# Reading a nanobody interface with an SseB family protein, swap by swap

The starting design is a 112-residue nanobody (VHH) that sits against an SseB family protein from a Gammaproteobacteria bacterium, using all three CDRs and a little framework.

Target sequence: MSTENSIDLNELLNQAHQGELEVDAFMSQFLQTQIFMPVTDPKDSDDSAPIGFQKSDKAVPLTLDTGEGFQVMILFSDPQQSKAFLQGFPEYTGGFIAEVPWMLERLGEGMGFSLNPNNENGIDFDPETVRQLLTLHQKQSQQS

Starting nanobody: EVQLVESGGGLVQAGGSLRLSCVASGIISDRKALAWYRQPPGNERDWVATIDREKKYHADSVKGRFTVSRDNAKNTLYLQMNSLEPEDTATYYCWDIIRGIWGQGTLVTVSS

Computed backbone of the complex, before any changes:
Amino acid sequence: MSTENSIDLNELLNQAHQGELEVDAFMSQFLQTQIFMPVTDPKDSDDSAPIGFQKSDKAVPLTLDTGEGFQVMILFSDPQQSKAFLQGFPEYTGGFIAEVPWMLERLGEGMGFSLNPNNENGIDFDPETVRQLLTLHQKQSQQS
Amino acid sequence: EVQLVESGGGLVQAGGSLRLSCVASGIISDRKALAWYRQPPGNERDWVATIDREKKYHADSVKGRFTVSRDNAKNTLYLQMNSLEPEDTATYYCWDIIRGIWGQGTLVTVSS
Repeated sequence: MSTENSIDLNELLNQAHQGELEVDAFMSQFLQTQIFMPVTDPKDSDDSAPIGFQKSDKAVPLTLDTGEGFQVMILFSDPQQSKAFLQGFPEYTGGFIAEVPWMLERLGEGMGFSLNPNNENGIDFDPETVRQLLTLHQKQSQQS
Repeated sequence: EVQLVESGGGLVQAGGSLRLSCVASGIISDRKALAWYRQPPGNERDWVATIDREKKYHADSVKGRFTVSRDNAKNTLYLQMNSLEPEDTATYYCWDIIRGIWGQGTLVTVSS
């Protein structure tokens, strides 16, 4: 059974790195991929968190301040890409695979993200580029 | 434009203390995540400590002996190293985690 979700994010990133993709083609294909999102174990987080609220709200993604007036969520193309980076953030012992549009809808206003930081295939997305991705996703959803 | 310069290394006897400094030459937000790494002679760089906003993390090998901190007014990251052991001998580097920028390093030698 073939699926339309066969895009390999690592290959997509390599193509973008080598200049083999137009920006619009990259963005359109990226929206059809998945990413690994490191999170804290809710048990290790704030004990004052309300009990009985949505449990998914207690998985806290790793966010870092860029020093340029916005924060980024730290994301990886797969869990193996995260191992060296997360040595420096030992509370981030959990993680899950998420669809890119799902992740984009959970970014706070004015945030960006950094995909595969410190790797050769890494790409940073500032808040303006995130807004462009959200707009593109909304248009694609209306056409389906 | 941002450069990181470490200082404070030197020769110290086992059981002694040193404080390392890392000064940023550009504008750095006081919320930016920064780290210390070390490279023992003939080995790869090992993570030592991270400061992220108000949170501090330390490697198990240095926990209780080393403390990372920063002085926002001086744009400076510190590593206070107490109870030094010969195994702490290394070149110590500060690291701007988001920009991927390393300092030049400062050598710490701990003699027995």

Numbering is sequential along each chain and follows no antibody scheme. Every structure and outcome here comes from a computer prediction, with nothing measured at the bench.

Part of the nanobody lies along a target strand and the loop after it. Binder Arg31 and Arg99 form salt bridges with target Asp65 and Glu68, respectively, while binder Arg53 and Lys32 hydrogen-bond to the target backbone at Thr63 and Thr66. Binder Ile98 rests against target Leu64.

Another part covers a target helix and its trailing loop, from Phe85 to Glu91. Here binder Ile97 meets target Phe85 and Phe89, with binder Trp47, Thr50, Lys55 and Tyr57 engaging the same stretch. Separately, binder Trp95 leans on target Asn118. Each mutant is made from, and compared with, the best design so far, which I call the template.

## G100K

Swapping Gly100 in CDR3 for lysine is computed to be favorable. The glycine only grazes target Asn118, whereas the lysine lies against target Pro117 and forms a salt bridge with target Asp124. Lysine can offer hydrocarbon to a proline ring and still deliver a charge beyond it, which apparently outweighs losing the packing of binder Trp95 and the salt bridge of binder Arg99. This mutant becomes the template.

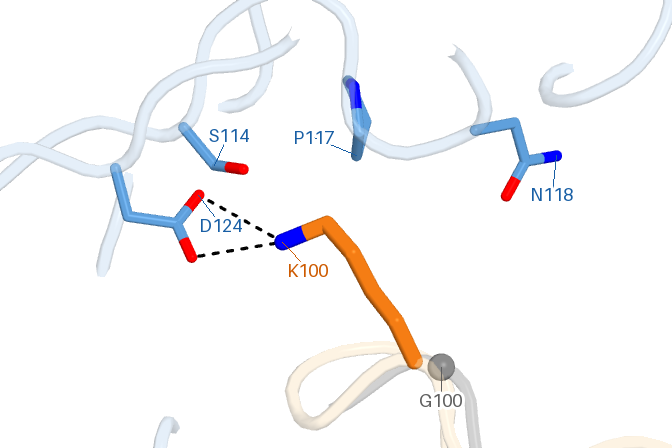
G100K beside target Ser114, Pro117, Asn118 and Asp124, with the old side chain in gray, the new one in orange and target residues in blue. Dashes in these pictures mark polar contacts in a single prediction; a bond that most other predictions lack is treated as absent in the text.

## R31K/K32A/R53G

The triple swap R31K/K32A/R53G comes out behind in the prediction. Binder Lys31 still touches target Asp65 but lacks the arginine's salt bridge, and binder Ala32 and Gly53 give up the hydrogen bonds to the target backbone at Thr66 and Thr63. A thinner polar network along the strand is the likely cause, though the cost cannot be divided among the swaps. The template stays.

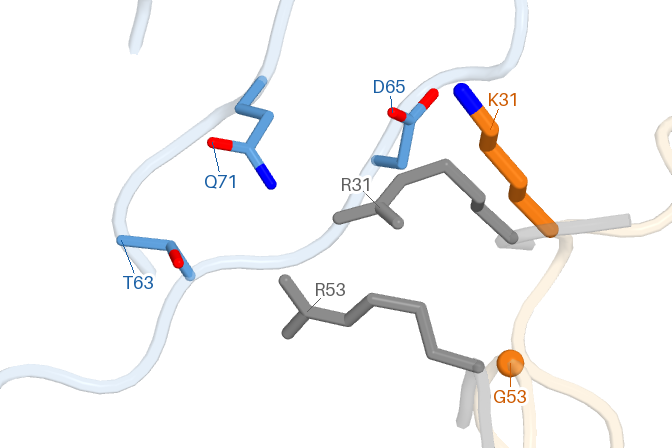
R31K and R53G with target Thr63, Asp65 and Gln71.

## D52P

D52P, in CDR2, is computed to be unfavorable. The aspartate only brushes target Thr63, Leu64 and Phe89. Proline settles against that phenylalanine, and its binder neighbors gain backbone hydrogen bonds to target Asp46, with Arg53 also pairing with target Asp65. However, binder Lys100 loses its salt bridge to target Asp124. Proline may reshape the loop at the expense of the fit elsewhere, and it is not kept.

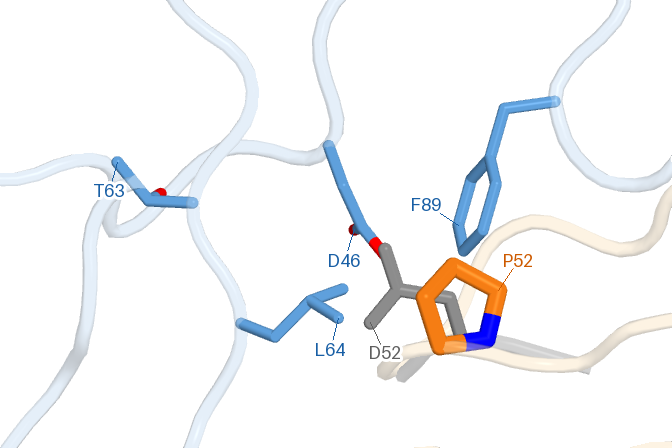
D52P with target Asp46, Thr63, Leu64 and Phe89.

## D52Q

Glutamine at the same position comes out far behind in the prediction. The nanobody can no longer be placed reliably on the target, so there are no new contacts to compare with the aspartate's light ones. The longer side chain may not fit beside the target strand, but that is only an inference.

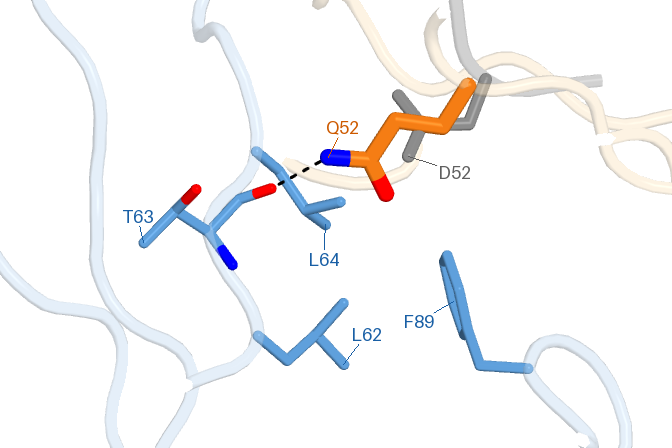
D52Q with target Leu62, Thr63, Leu64 and Phe89.

## K32Y

In CDR1, K32Y is computed to be unfavorable. The lysine's hydrogen bond to the backbone of target Thr66 gives way to a tyrosine lying against target Gly67. A bulky ring may suit this loop poorly, since glycine offers it little surface to bury. The template keeps its lysine.

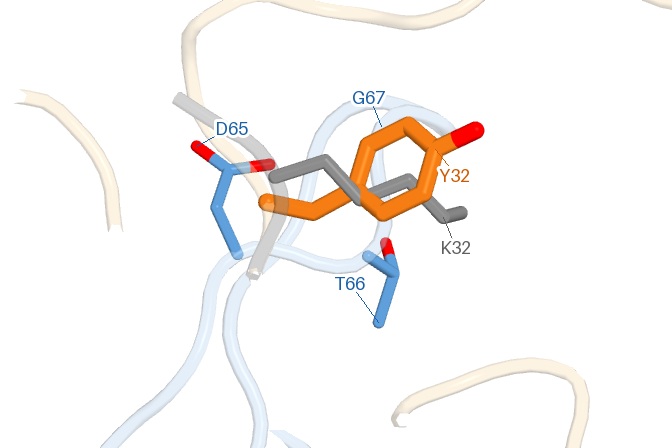
K32Y with target Asp65, Thr66 and Gly67.

## W95S

The CDR3 mutant W95S comes out far behind in the prediction. Direct contacts hardly explain this: the tryptophan only skims target Asn118 in the template, and serine makes no consistent contact.

The changes appear elsewhere. Binder Trp47 leaves target Pro90, binder Thr50 loses its hydrogen bond to target Gly88, and binder Lys100 loses its salt bridge. New contacts from binder residues 98 to 100 do not compensate. The tryptophan probably supports the surrounding binding surface, and it stays.

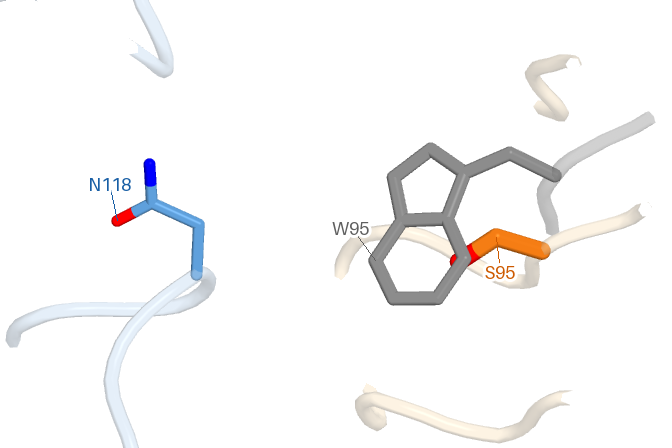
W95S with target Asn118.

## R31K/I97L/I98V

Together, R31K/I97L/I98V are computed to be strongly unfavorable. Binder Lys31 again lacks the salt bridge to target Asp65. In CDR3, Leu97 keeps contact with target Phe85 and Phe89, Val98 keeps target Leu64 and Thr66 while adding Val72, and Arg99 regains its pairing with target Glu68.

The lost bridge is one suspect and a subtly poorer hydrophobic fit is another, but the contacts do not account well for so large a drop. None of these swaps is kept.

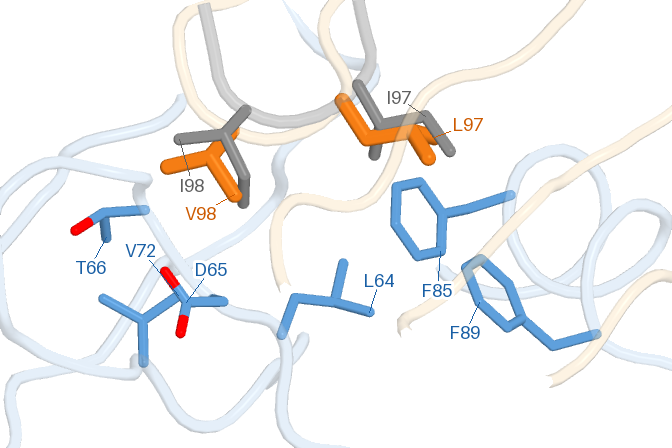
I97L and I98V with target Leu64, Thr66, Val72, Phe85 and Phe89.

## T50R

Replacing Thr50 in CDR2 with arginine comes out behind in the prediction. Arginine retains the hydrogen bond to the backbone of target Gly88 and the contact with target Phe89, and adds a salt bridge to target Glu91. But the nanobody shifts, and binder Arg53 loses its hydrogen bond to target Thr63. Making room for the long side chain seems to cost more than the new bridge returns, so threonine stays.

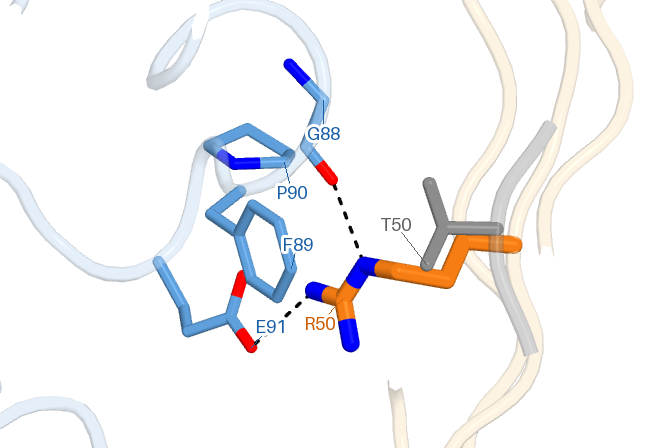
T50R with target Gly88, Phe89, Pro90 and Glu91.

## D52N/Y57T/I98Y

The combination D52N/Y57T/I98Y comes out ahead in the prediction. Where aspartate made only glancing contact, binder Asn52 hydrogen-bonds to the target backbone at Thr63 and Asp65 and touches target Leu64. Asparagine is about the same size, but its amide can donate hydrogen bonds. Binder Ala33 also gains a backbone hydrogen bond with target Asp65, and binder Arg53 adds bonds to target Thr63 and Gln71.

In CDR3, Ile98 covered target Leu64 and Thr66, while Tyr98 spreads across target Thr66, Glu68, Phe70, Val72 and Asp124. Binder Thr57 stays on target Pro90 but gives up Glu91. The asparagine and the new tyrosine are plausible contributors, though neither is isolated. All three swaps join G100K in the template.

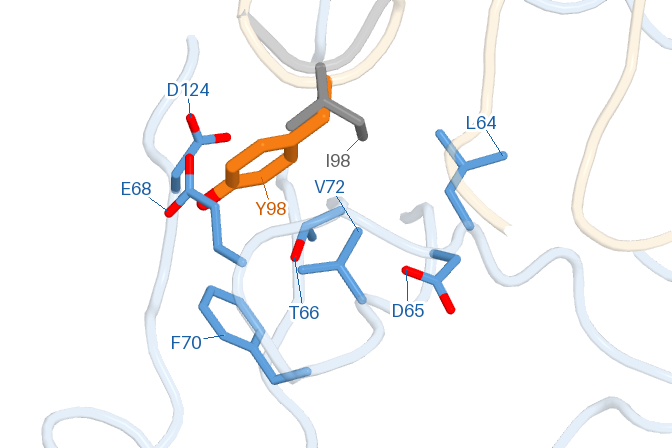
I98Y with target Leu64, Thr66, Glu68, Phe70, Val72 and Asp124.

## Y98D

Y98D is computed to be strongly unfavorable, and no dependable binding arrangement emerges. The swap removes a broad aromatic surface from target Phe70 and Val72 and would put a negative charge near target Glu68 and Asp124. Lost packing and repulsion probably both matter. The template is unchanged.

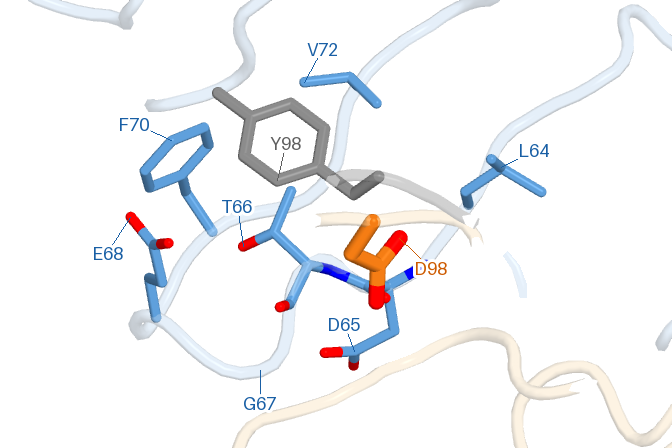
Y98D laid onto the template's pose, with target Thr66, Glu68, Phe70 and Val72.

## K32N

K32N comes out about level in the prediction. The lysine bonded to the backbone of target Thr66 and touched Gly67, while asparagine only brushes that stretch. Nearby contacts rearrange: binder Ala33 and Asn52 lose hydrogen bonds to target Asp65, binder Arg53 gains a salt bridge to it, and Asn52 trades target Leu64 for Phe89. The lysine's hydrogen bond thus looks dispensable here, but with no gain the template keeps Lys32.

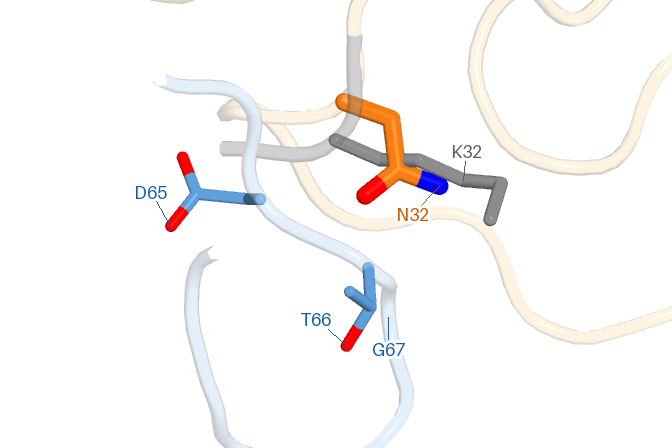
K32N with target Asp65, Thr66 and Gly67.

## I97D

With I97D, the design comes out far behind in the prediction and has no trustworthy docked position. The isoleucine sits against target Leu64 and Phe85. Burying a carboxylate there would strip away its water without offering a polar partner, which likely explains the result. The swap is dropped.

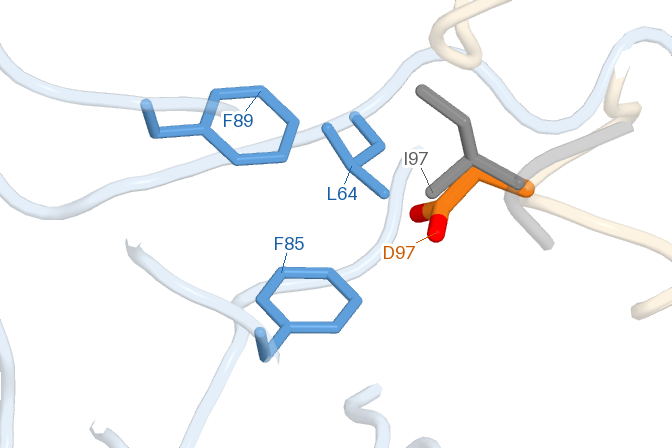
I97D laid onto the template's pose, with target Leu64, Phe85 and Phe89.

## R31K/T50D/Y98S

The mutant R31K/T50D/Y98S is computed to be strongly unfavorable, and its placement is too uncertain for contacts to be read. It replaces the arginine paired with target Asp65, the threonine against target Gly88 and Phe89, and the tyrosine over target Val72 and its neighbors. Disturbing these regions together may leave too little to orient the nanobody, but no single swap can be blamed. The template stands.

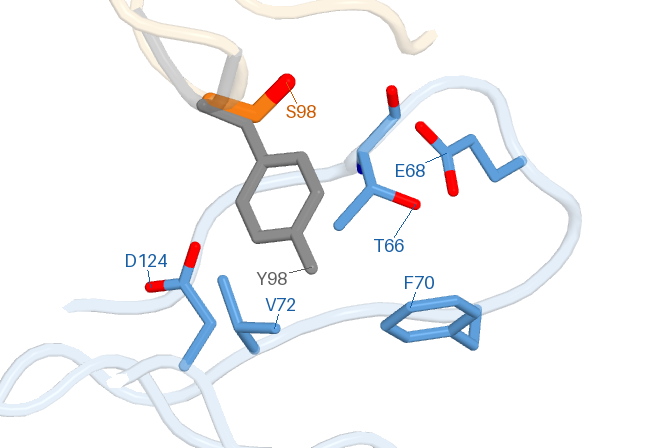
Y98S laid onto the template's pose, with target Thr66, Glu68, Phe70, Val72 and Asp124.

## I97F

Phenylalanine in place of binder Ile97 is computed to be favorable. Its contacts move from target Leu64 and Phe85 to Phe85, Gly88 and Phe89, where a larger ring plausibly fills the aromatic patch better. Binder Asn52 also reaches target Phe89, and binder Arg53 gains a salt bridge to target Asp65. CDR1 gives a little back, as Lys32 leaves target Gly67 and Ala33 leaves target Leu64 and Asp65. This mutant becomes the template.

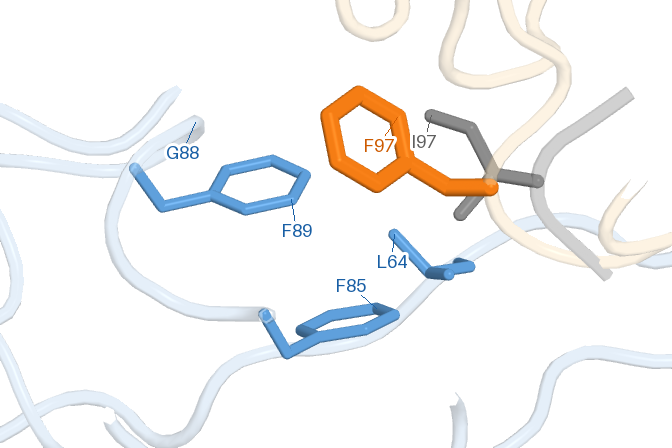
I97F with target Leu64, Phe85, Gly88 and Phe89.

## N52R

N52R comes out far behind in the prediction. The arginine trades contact with target Phe89 for a salt bridge to target Asp47 and a hydrogen bond to the backbone of target Thr63. Meanwhile, binder Arg31 and Arg53 lose their salt bridges to target Asp65, and Arg53 loses its bond to target Gln71. Another long, positive side chain seems to crowd the existing network, so asparagine stays.

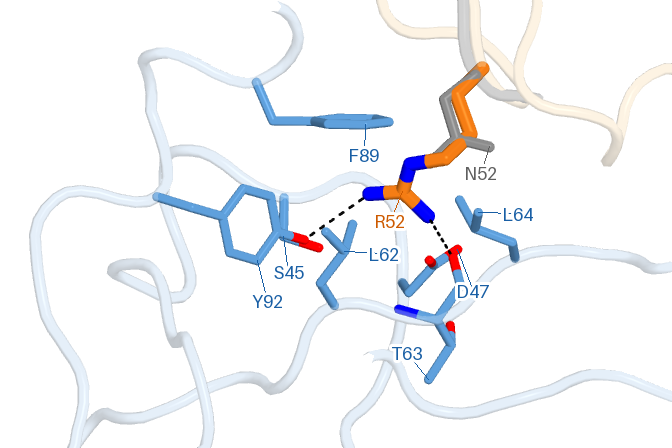
N52R with target Asp47, Thr63, Leu64 and Phe89.

## R31M/F97I/Y98N

Combining R31M/F97I/Y98N is computed to be strongly unfavorable. Uncharged binder Met31 loses hold of target Asp65. Binder Ile97 keeps the target phenylalanines but trades Gly88 for Leu64, undoing a favorable swap. Binder Asn98 leaves target Val72, although it touches target Leu64 and Thr66 and bonds to the backbone of Asp65. Hydrogen bonds from binder Lys32 and Arg53 to target Thr66 and Gln71 also go. Charge pairing and aromatic packing probably both suffer, and the mutant is discarded.

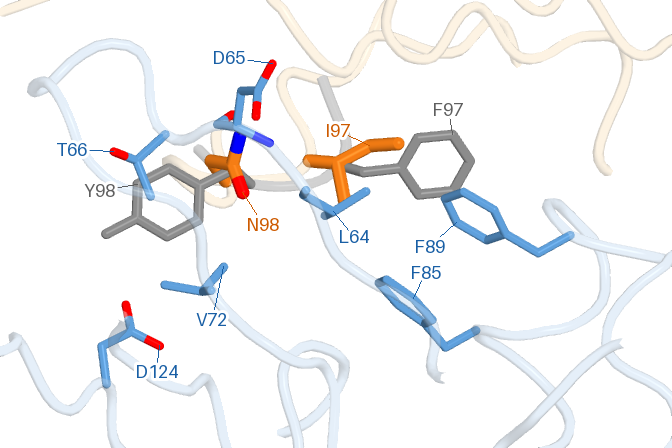
F97I and Y98N with target Leu64, Asp65, Thr66, Val72, Phe85 and Phe89.

## The resulting design: D52N/Y57T/I97F/I98Y/G100K

The best design overall is the template left by I97F. It comes out far ahead of the start in the prediction, with a confidently modelled interface.

Final nanobody: EVQLVESGGGLVQAGGSLRLSCVASGIISDRKALAWYRQPPGNERDWVATINREKKTHADSVKGRFTVSRDNAKNTLYLQMNSLEPEDTATYYCWDFYRKIWGQGTLVTVSS

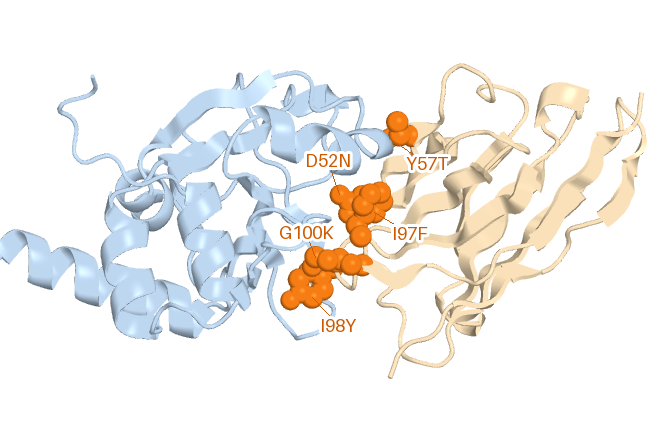
The whole final complex, with the target in pale blue, the binder in pale orange and side chains that differ from the start as orange spheres.

## What this target wants from a binder

The predictions favor aromatic side chains in CDR3: Phe97 against target Phe85 and Phe89, and Tyr98 over target Thr66 and Val72. Around them, they favor positive charges that reach the target's acids, with binder Lys100 at Asp124 and binder Arg31 and Arg53 at Asp65. Phe97 and Lys100 have the cleanest support, since each helps as a single swap, while those arginines are only ever changed alongside other residues.

The favored designs also keep binder Trp95 as an apparent support, Trp47 and Thr50 around target Gly88, and a compact polar residue such as asparagine at binder position 52. Binder position 32 accepts lysine or asparagine but does less well with tyrosine.

The predictions argue against aspartate at binder positions 97 and 98, serine at 95, arginine at 50, and proline or long side chains at 52. A new salt bridge is expected to help binding only when the rest of the interface can accommodate it.